Target, a tail assembly chaperone (possibly one domain of it): MLDVLGDHPEAVEADLIRYYGHAHGPGGPLAAFWRGEITLRLLRVLVEALPPDSATGRAHAGHHWSHVDYAAADTVDLLALLVTQFANAHRDPKKPAAPMPEPGWRPGDPLPDEAEAAAQEKRAKARAAYDRITSQVLPGKG

Starting minibinder: SEEEEAESLAEAKEMIKDFRALLKMGPAYNPDGKLMSKKEKKRVLKKRIIAELEAEGNPALAELIAEVKAL

Folding the sequences together gives this model.
């Protein structure tokens, strides 16, 4: 918790004003500390009590995603999976099945350039298969 | 006890981290309403930290208190 005080002082300062400003007199708890009206221990307790969606909490996490954001991302991924499974279950059996979708990006996932290299390889394979098929007038290979 | 000493020492080391963060924070005014310089903020912080550590009454903090005084 107190590593957050040392790492993100601007976020802590803003949050102390936002969440406690009126409770500890003019200028909030930080100003009250300098006036000698509260202890450093109490100031630490107030910082530790800041909610996770505060500027301090977000700066500490390194991202802005809440639990709701993760749940929404999971929902999108599951819907994409269901749509793909439904399409595959109702496809012409002579056509190739659509590939299973990959999960969407989340905080902590690889940088976009790594993901782009993998996507380029997949696109190159898909294009080669398409060109081979269309040059022959298809029955599906599927 | 050794366990009490270890917990108190860990808390004291965290107060040193608070010291650096508080020096970086915006303008600070003393009880007289006068703007404090960075040197004055440092002196006030050292005094406040030393007072809080001494109030714990833990002789294991003596070396850390001396370290803060030397800052």
């Amino acid at each position: 918790m107190l590593d957050v005080l040392g790492d993100h002082p601007e976020a802590v300062e803003a949050d102390l004003i936002r969440y406690y400003g009126h409770a500890h007199g003019p200028g909030g708890p930080l100003a009250a500390f300098w006036r000698g009206e509260i202890t450093l221990r109490l100031l630490r307790v107030l910082v530790e009590a800041l909610p996770p969606d505060s500027a301090t909490g977000r700066a500490h996490a390194g991202h802005h995603w809440s639990h709701v954001d993760y749940a929404a991302a999971d929902t999108v991924d599951l819907l994409a999976l269901l749509v793909t499974q439904f399409a595959n279950a109702h496809r012409d059996p002579k056509k190739p099945a659509a590939p299973m979708p990959e999960p969407g990006w989340r905080p902590g996932d690889p940088l976009p350039d790594e993901a782009e290299a993998a996507a380029q390889e997949k696109r190159a394979k898909a294009r080669a298969a398409y060109d081979r098929i269309t040059s022959q007038v298809l029955p599906g290979k599927g | 006890s050794e366990e009490e000493e270890a917990e108190s020492l860990a808390e004291a080391k965290e107060m040193i981290k608070d010291f650096r963060a508080l020096l970086k924070m915006g303008p600070a005014y003393n009880p007289d309403g006068k703007l404090m310089s960075k040197k004055e903020k440092k002196r006030v912080l050292k005094k406040r930290i030393i007072a809080e550590l001494e109030a714990e009454g833990n002789p294991a903090l003596a070396e850390l208190i001396a370290e803060v005084k030397a800052l």

Every structure and outcome here is computed, and none rests on a binding measurement.

## Mutant 1

In the binder, p.Tyr29Val/p.Glu52Met is predicted to weaken binding. Glu52, in helix 2, hydrogen-bonds to the backbone of target Leu40 and Arg41; methionine touches both residues but cannot replace those bonds. This is the likelier cause, since loop position 29 only grazes the target either way.

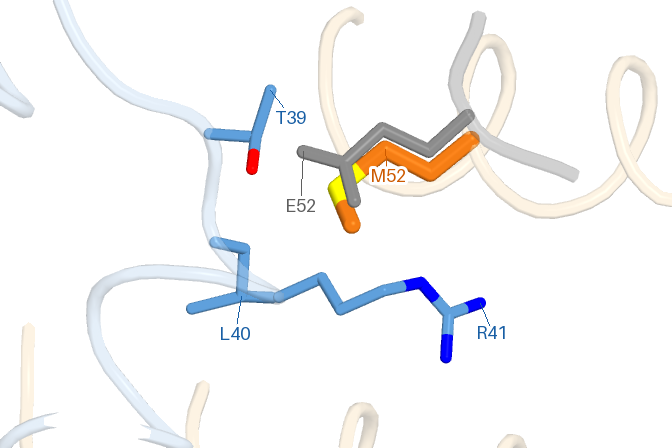
p.Glu52Met beside target Thr39, Leu40 and Arg41, with the old side chain gray, the new one orange and target residues blue. Throughout, dashed lines are the polar contacts of just the one model drawn; the description keeps to bonds found in a majority of the models.

## Mutant 2

With p.Ala21Gln/p.Lys41Ala/p.Leu45Tyr, predicted affinity decreases sharply. In the parent sequence, Ala21 rests against target Leu5 and Gly6, Lys41 against Trp34, and Leu45 against Phe33 and Trp34. The larger side chains may crowd these sites, but no reliable complex emerges to show it.

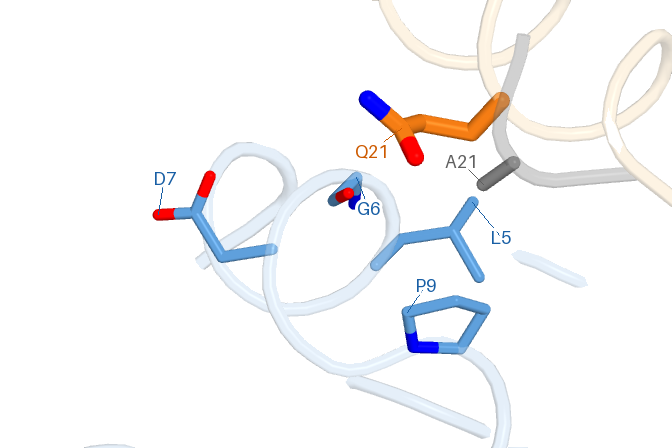
p.Ala21Gln overlaid on the parent pose, near target Leu5, Gly6 and Pro9.

## Mutant 3

The modelled interaction gets much weaker with p.Leu22Val/p.Lys41Pro, and the binder's placement becomes uncertain. Valine may fall short of target Phe33, which Leu22 reaches, while proline could distort helix 2 beside target Trp34.

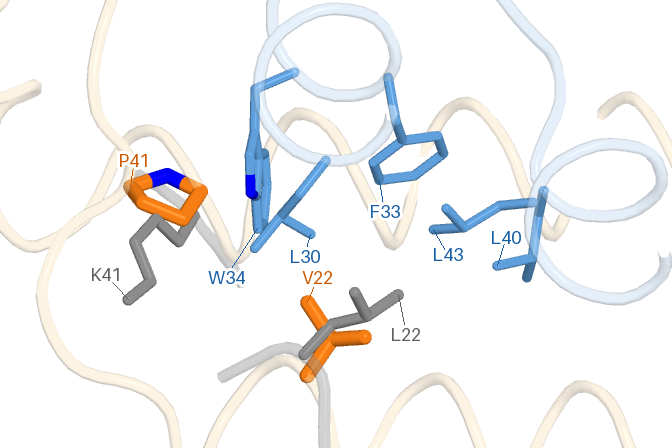
p.Leu22Val/p.Lys41Pro overlaid on the parent pose, near target Phe33 and Trp34.

## Mutant 4

Predicted affinity is far lower for p.Tyr29Phe/p.Leu45Glu/p.Glu52Lys, which has no dependable binding geometry. Glu45 would put a charge against the rings of target Phe33 and Trp34, and Lys52 cannot accept the backbone hydrogen bonds that Glu52 does. Either could outweigh the conservative loop substitution.

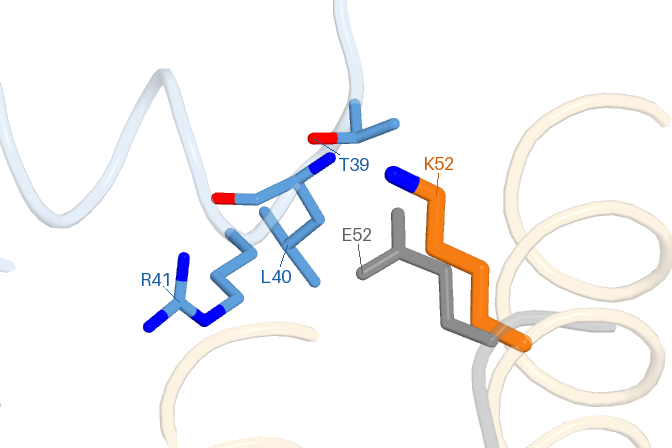
p.Glu52Lys overlaid on the parent pose, near target Thr39, Leu40 and Arg41.

## Mutant 5

p.Met25Ala/p.Lys41Thr leaves predicted affinity about the same. Met25, at the end of helix 1, reaches target Leu5, Pro9, Val12 and Leu30, whereas alanine keeps only Leu5. Thr41 still meets target Trp34. New contacts from binder Asp18 and Ala21 to target Leu2 may offset the losses.

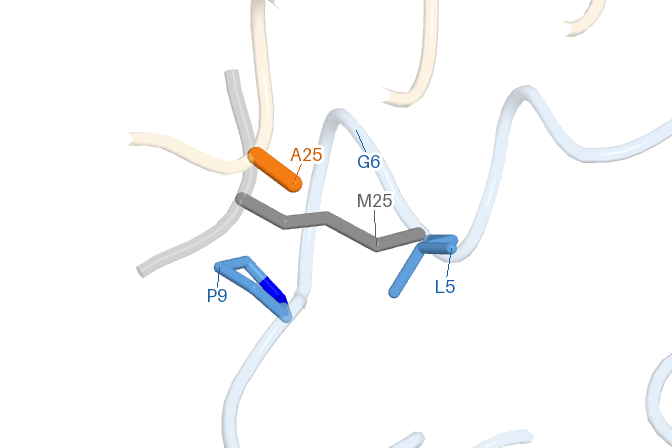
p.Met25Ala near target Leu5, Gly6 and Pro9, with the old binder overlaid on the new pose.

## Mutant 6

For p.Asp18Asn/p.Pro31Val, the modelled interaction is essentially unchanged. Asn18, in helix 1, gives up the salt bridge to target Arg44 and the contact with Leu40, but hydrogen-bonds to the Gly6 backbone. Binder Glu11 pairs with Arg44 instead, perhaps compensating. Val31 only brushes target Arg35, where proline sat closer.

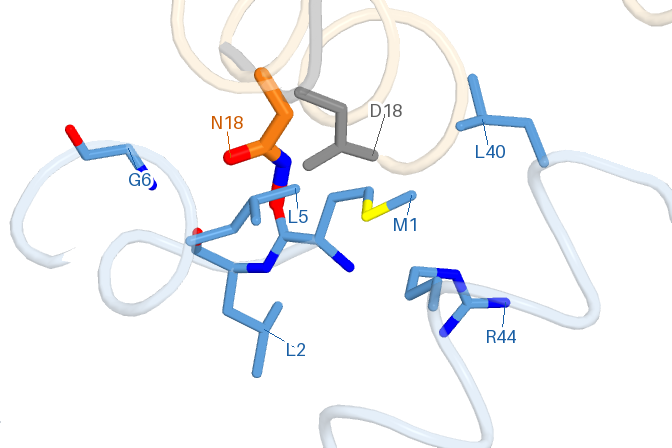
p.Asp18Asn among target Leu5, Gly6, Leu40 and Arg44.

## Mutant 7

p.Glu14Arg/p.Leu22Glu/p.Glu52Lys is predicted to weaken binding greatly, and no trustworthy complex is found. It reverses the charge beside target Leu2, places a carboxylate by hydrophobic Phe33, and removes the hydrogen-bond acceptor facing the Leu40 and Arg41 backbone. Their separate costs are unknown.

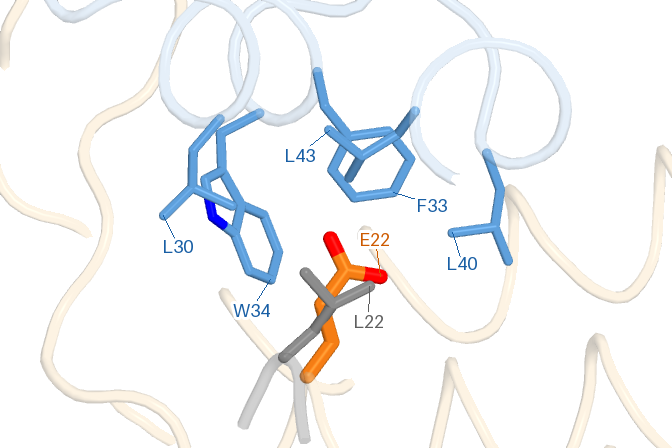
p.Leu22Glu overlaid on the parent pose, near target Phe33, Leu40 and Leu43.

## Mutant 8

Predicted affinity barely moves with p.Ala21Ser/p.Ala28Val. Serine stays against target Leu5 and hydrogen-bonds to its backbone, while valine keeps the loop's contact with target Trp34. Binder Pro31 leaves target Arg35, apparently at little cost.

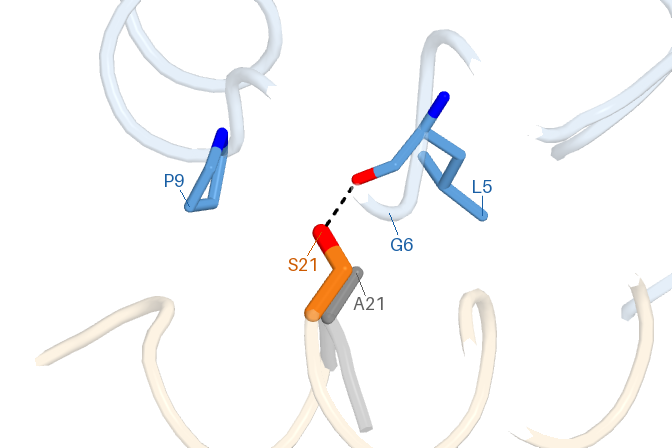
p.Ala21Ser beside target Leu5, Gly6 and Pro9.

## Mutant 9

With p.Lys17Met/p.Asp18Leu, predicted affinity increases. Both helix 1 residues surrender salt bridges, to target Asp3 and Arg44 respectively. Met17 instead lies against target Leu2 and Asp3, and Leu18 against Leu40, Leu43 and Arg44; binder Leu22 also reaches Leu43. Covering this leucine-rich surface is probably worth more than the ion pairs. This mutant becomes the parent sequence.

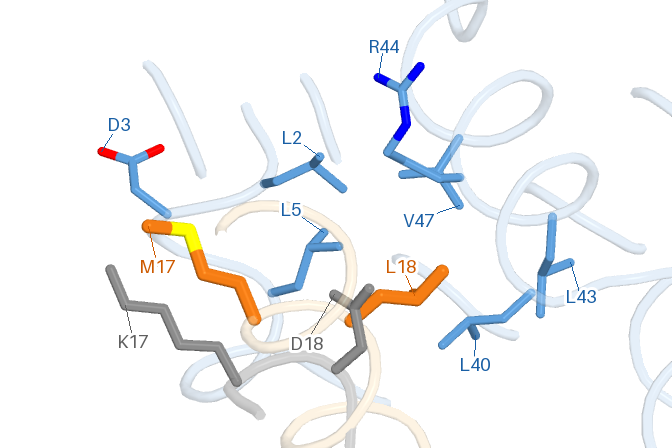
p.Lys17Met/p.Asp18Leu with target Leu2, Asp3, Leu40, Leu43 and Arg44.

## Mutant 10

p.Met15Pro/p.Ala21Leu has little effect on predicted affinity. Proline largely withdraws from target Leu40, Arg41 and Arg44, which Met15 covers. Leu21 extends to target Pro9 and Val12, where alanine touched Leu5. A loss and a gain may cancel, and position 21 evidently can hold a larger residue.

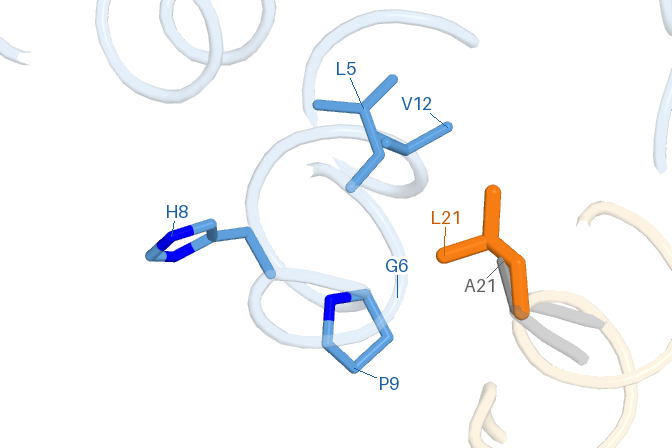
p.Ala21Leu near target Leu5, Pro9 and Val12.

## Mutant 11

The modelled interaction gets far weaker with p.Leu45Arg/p.Glu52Asp. Arg45 retains target Trp34 but loses Phe33. The shorter Asp52 bonds to the backbone of target Leu40 but no longer to that of Arg41, and leaves Thr39. Both substitutions plausibly loosen helix 2.

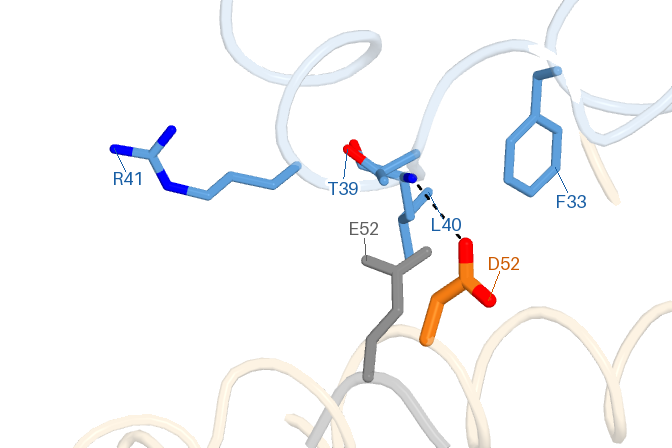
p.Glu52Asp beside target Thr39, Leu40 and Arg41.

## Mutant 12

Predicted affinity holds roughly steady for p.Glu56Asp/p.Ala62Asp. Aspartate preserves the salt bridge from position 56 to target Arg41, so either acid seems adequate, and binder Glu52 now pairs with that arginine too. Position 62, in helix 3, makes no lasting target contact.

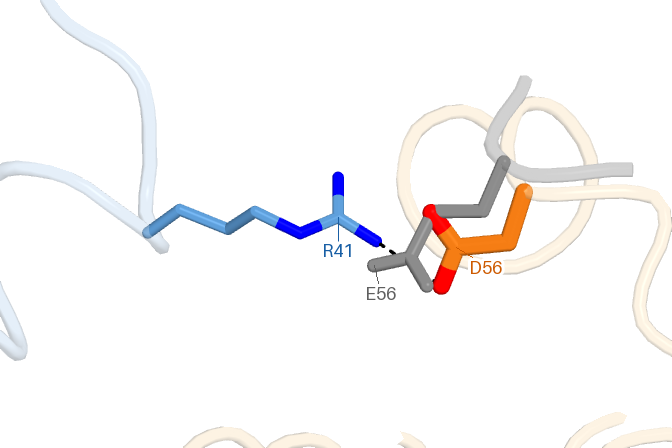
p.Glu56Asp beside target Arg41.

## Mutant 13

p.Leu18Met/p.Lys41Arg is predicted to leave binding much as it is. Met18 keeps leucine's partners and adds target Leu2 and Leu5, while Arg41 lies against target Trp34 as lysine did. Losses elsewhere, including the backbone hydrogen bond from binder Gly26 to target Glu13, may balance the wider coverage.

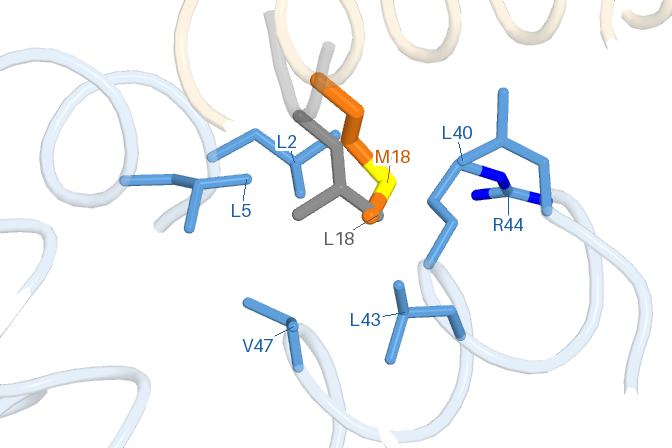
p.Leu18Met among target Leu2, Leu5, Leu40, Leu43 and Arg44.

## Mutant 14

Predicted affinity is higher for p.Glu7Ala/p.Phe19Met/p.Glu56Asp, which becomes the parent sequence. Positions 7 and 19, in helix 1, have no persistent target contact before or after, and Asp56 keeps the salt bridge to target Arg41, as in mutant 12. Binder Glu11 newly rests against that arginine, but the contacts do not readily explain the gain.

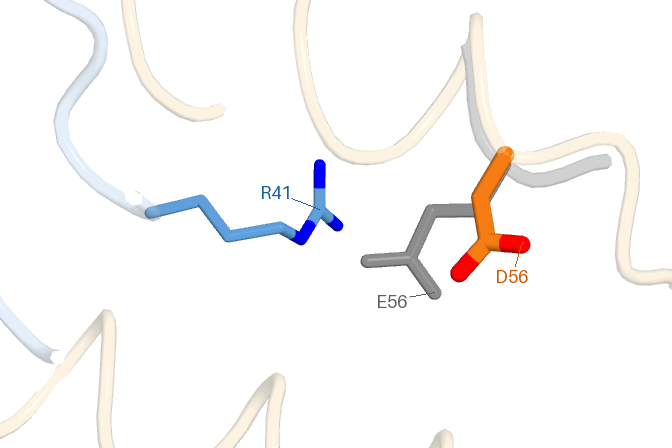
p.Glu56Asp with target Arg41.

## Mutant 15

p.Met17His/p.Leu22Trp makes the modelled interaction much weaker. His17 loses methionine's contacts with target Leu2 and Asp3. Trp22 touches target Leu30, Leu40 and Leu43 but not Phe33, and binder Leu18 comes away from Leu40 and Leu43. The bulky ring may be displacing its neighbour.

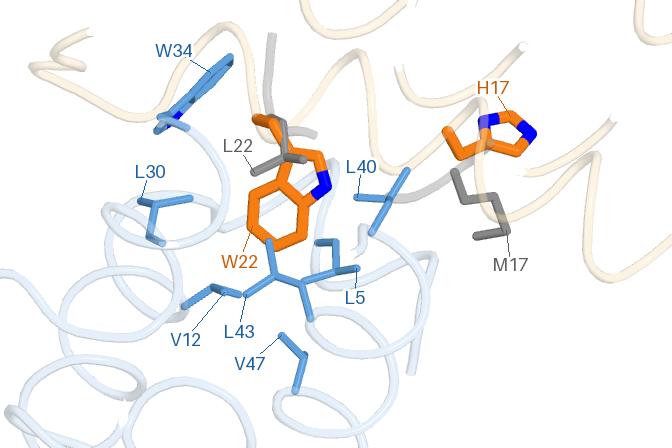
p.Met17His/p.Leu22Trp with target Leu30, Trp34, Leu40 and Leu43.

## Mutant 16

p.Met25Ala/p.Ile49Thr is predicted to strengthen binding. Ala25 keeps target Pro9 but releases Val12, Glu13 and Leu30; Thr49, in helix 2, meets target Leu40 as isoleucine did. Binder Leu18 gains target Leu2, and Leu22 gains Leu5 and Trp34, suggesting that smaller neighbours let these leucines settle in. Ala25 brought no gain in mutant 5, in a different context, so it cannot be credited alone. Both substitutions enter the parent sequence.

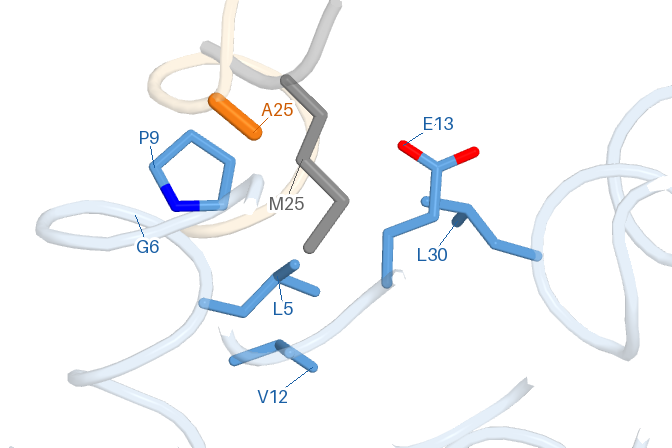
p.Met25Ala near target Pro9, Val12, Glu13 and Leu30.

## Mutant 17

With p.Glu2Ala/p.Ala28Gly/p.Tyr29Pro, predicted affinity stays about level. Gly28 drops alanine's contact with target Trp34, Pro29 skims that ring as tyrosine did, and position 2 remains off the interface. These loop side chains seem to contribute little.

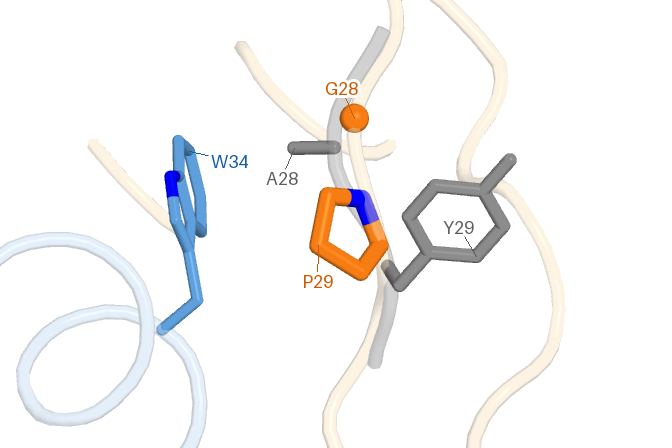
p.Ala28Gly/p.Tyr29Pro beside target Trp34.

## Mutant 18

Predicted affinity decreases steeply with p.Ala21Gly/p.Tyr29Pro, and the binder cannot be placed reliably. Since mutant 17 tolerates Pro29, suspicion falls on Gly21. Glycine removes the methyl group that touches target Leu5 and may destabilize helix 1.

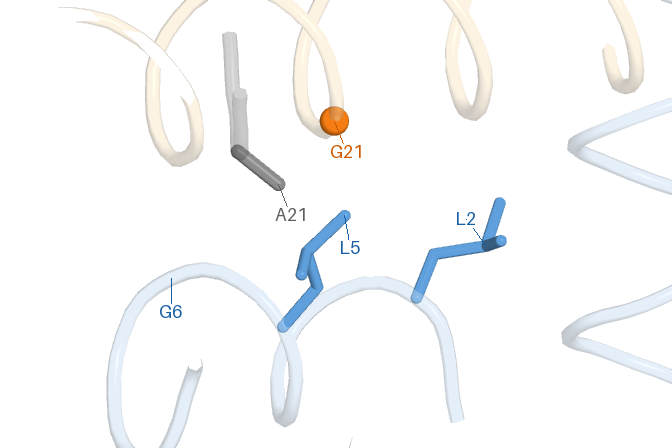
p.Ala21Gly overlaid on the parent pose, near target Leu2, Leu5 and Gly6.

## What the predictions favor

The best design is mutant 16, carrying p.Glu7Ala/p.Lys17Met/p.Asp18Leu/p.Phe19Met/p.Met25Ala/p.Ile49Thr/p.Glu56Asp. Its interface is modelled with confidence, and its predicted affinity is far higher than that of the starting design.

Final sequence: SEEEEAASLAEAKEMIMLMRALLKAGPAYNPDGKLMSKKEKKRVLKKRTIAELEADGNPALAELIAEVKAL

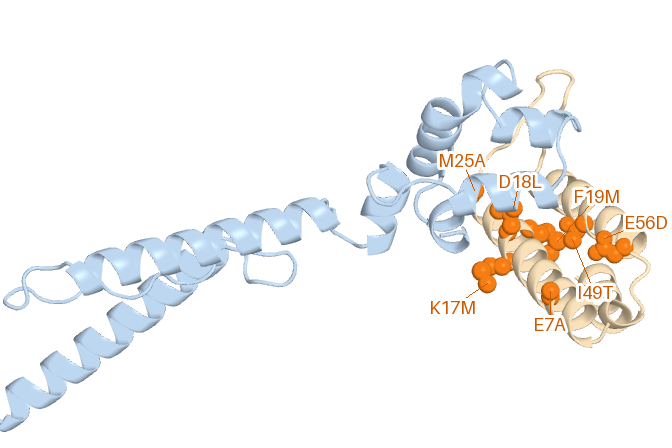
The final complex, with the target pale blue, the binder pale orange and side chains that differ from the start as orange spheres.

The predictions favor medium-sized hydrophobic side chains over target Leu2, Leu5, Phe33, Trp34, Leu40 and Leu43. That means leucine or methionine at binder position 18, and leucine at 22 and 45. Every mutant that replaces Leu22 or Leu45 fares much worse, though always alongside other substitutions.

The preferred polar anchor is binder Glu52, which accepts hydrogen bonds from the backbone of target Leu40 and Arg41; mutants with methionine, lysine or aspartate there all have lower predicted affinity. Nearby, binder Arg48 bonds to the backbone of target Phe33 and Ile38, and acids at binder positions 11, 14 and 56 pair with target Arg41 and Arg44.

At the margins, the binder can take small residues at 25 and 49, alanine, serine or leucine at 21, lysine, threonine or arginine at 41, and varied loop residues at 28, 29 and 31. The predictions argue against charge or aromatic bulk at 22 and 45, losing Glu52, and probably glycine at 21 or proline at 41.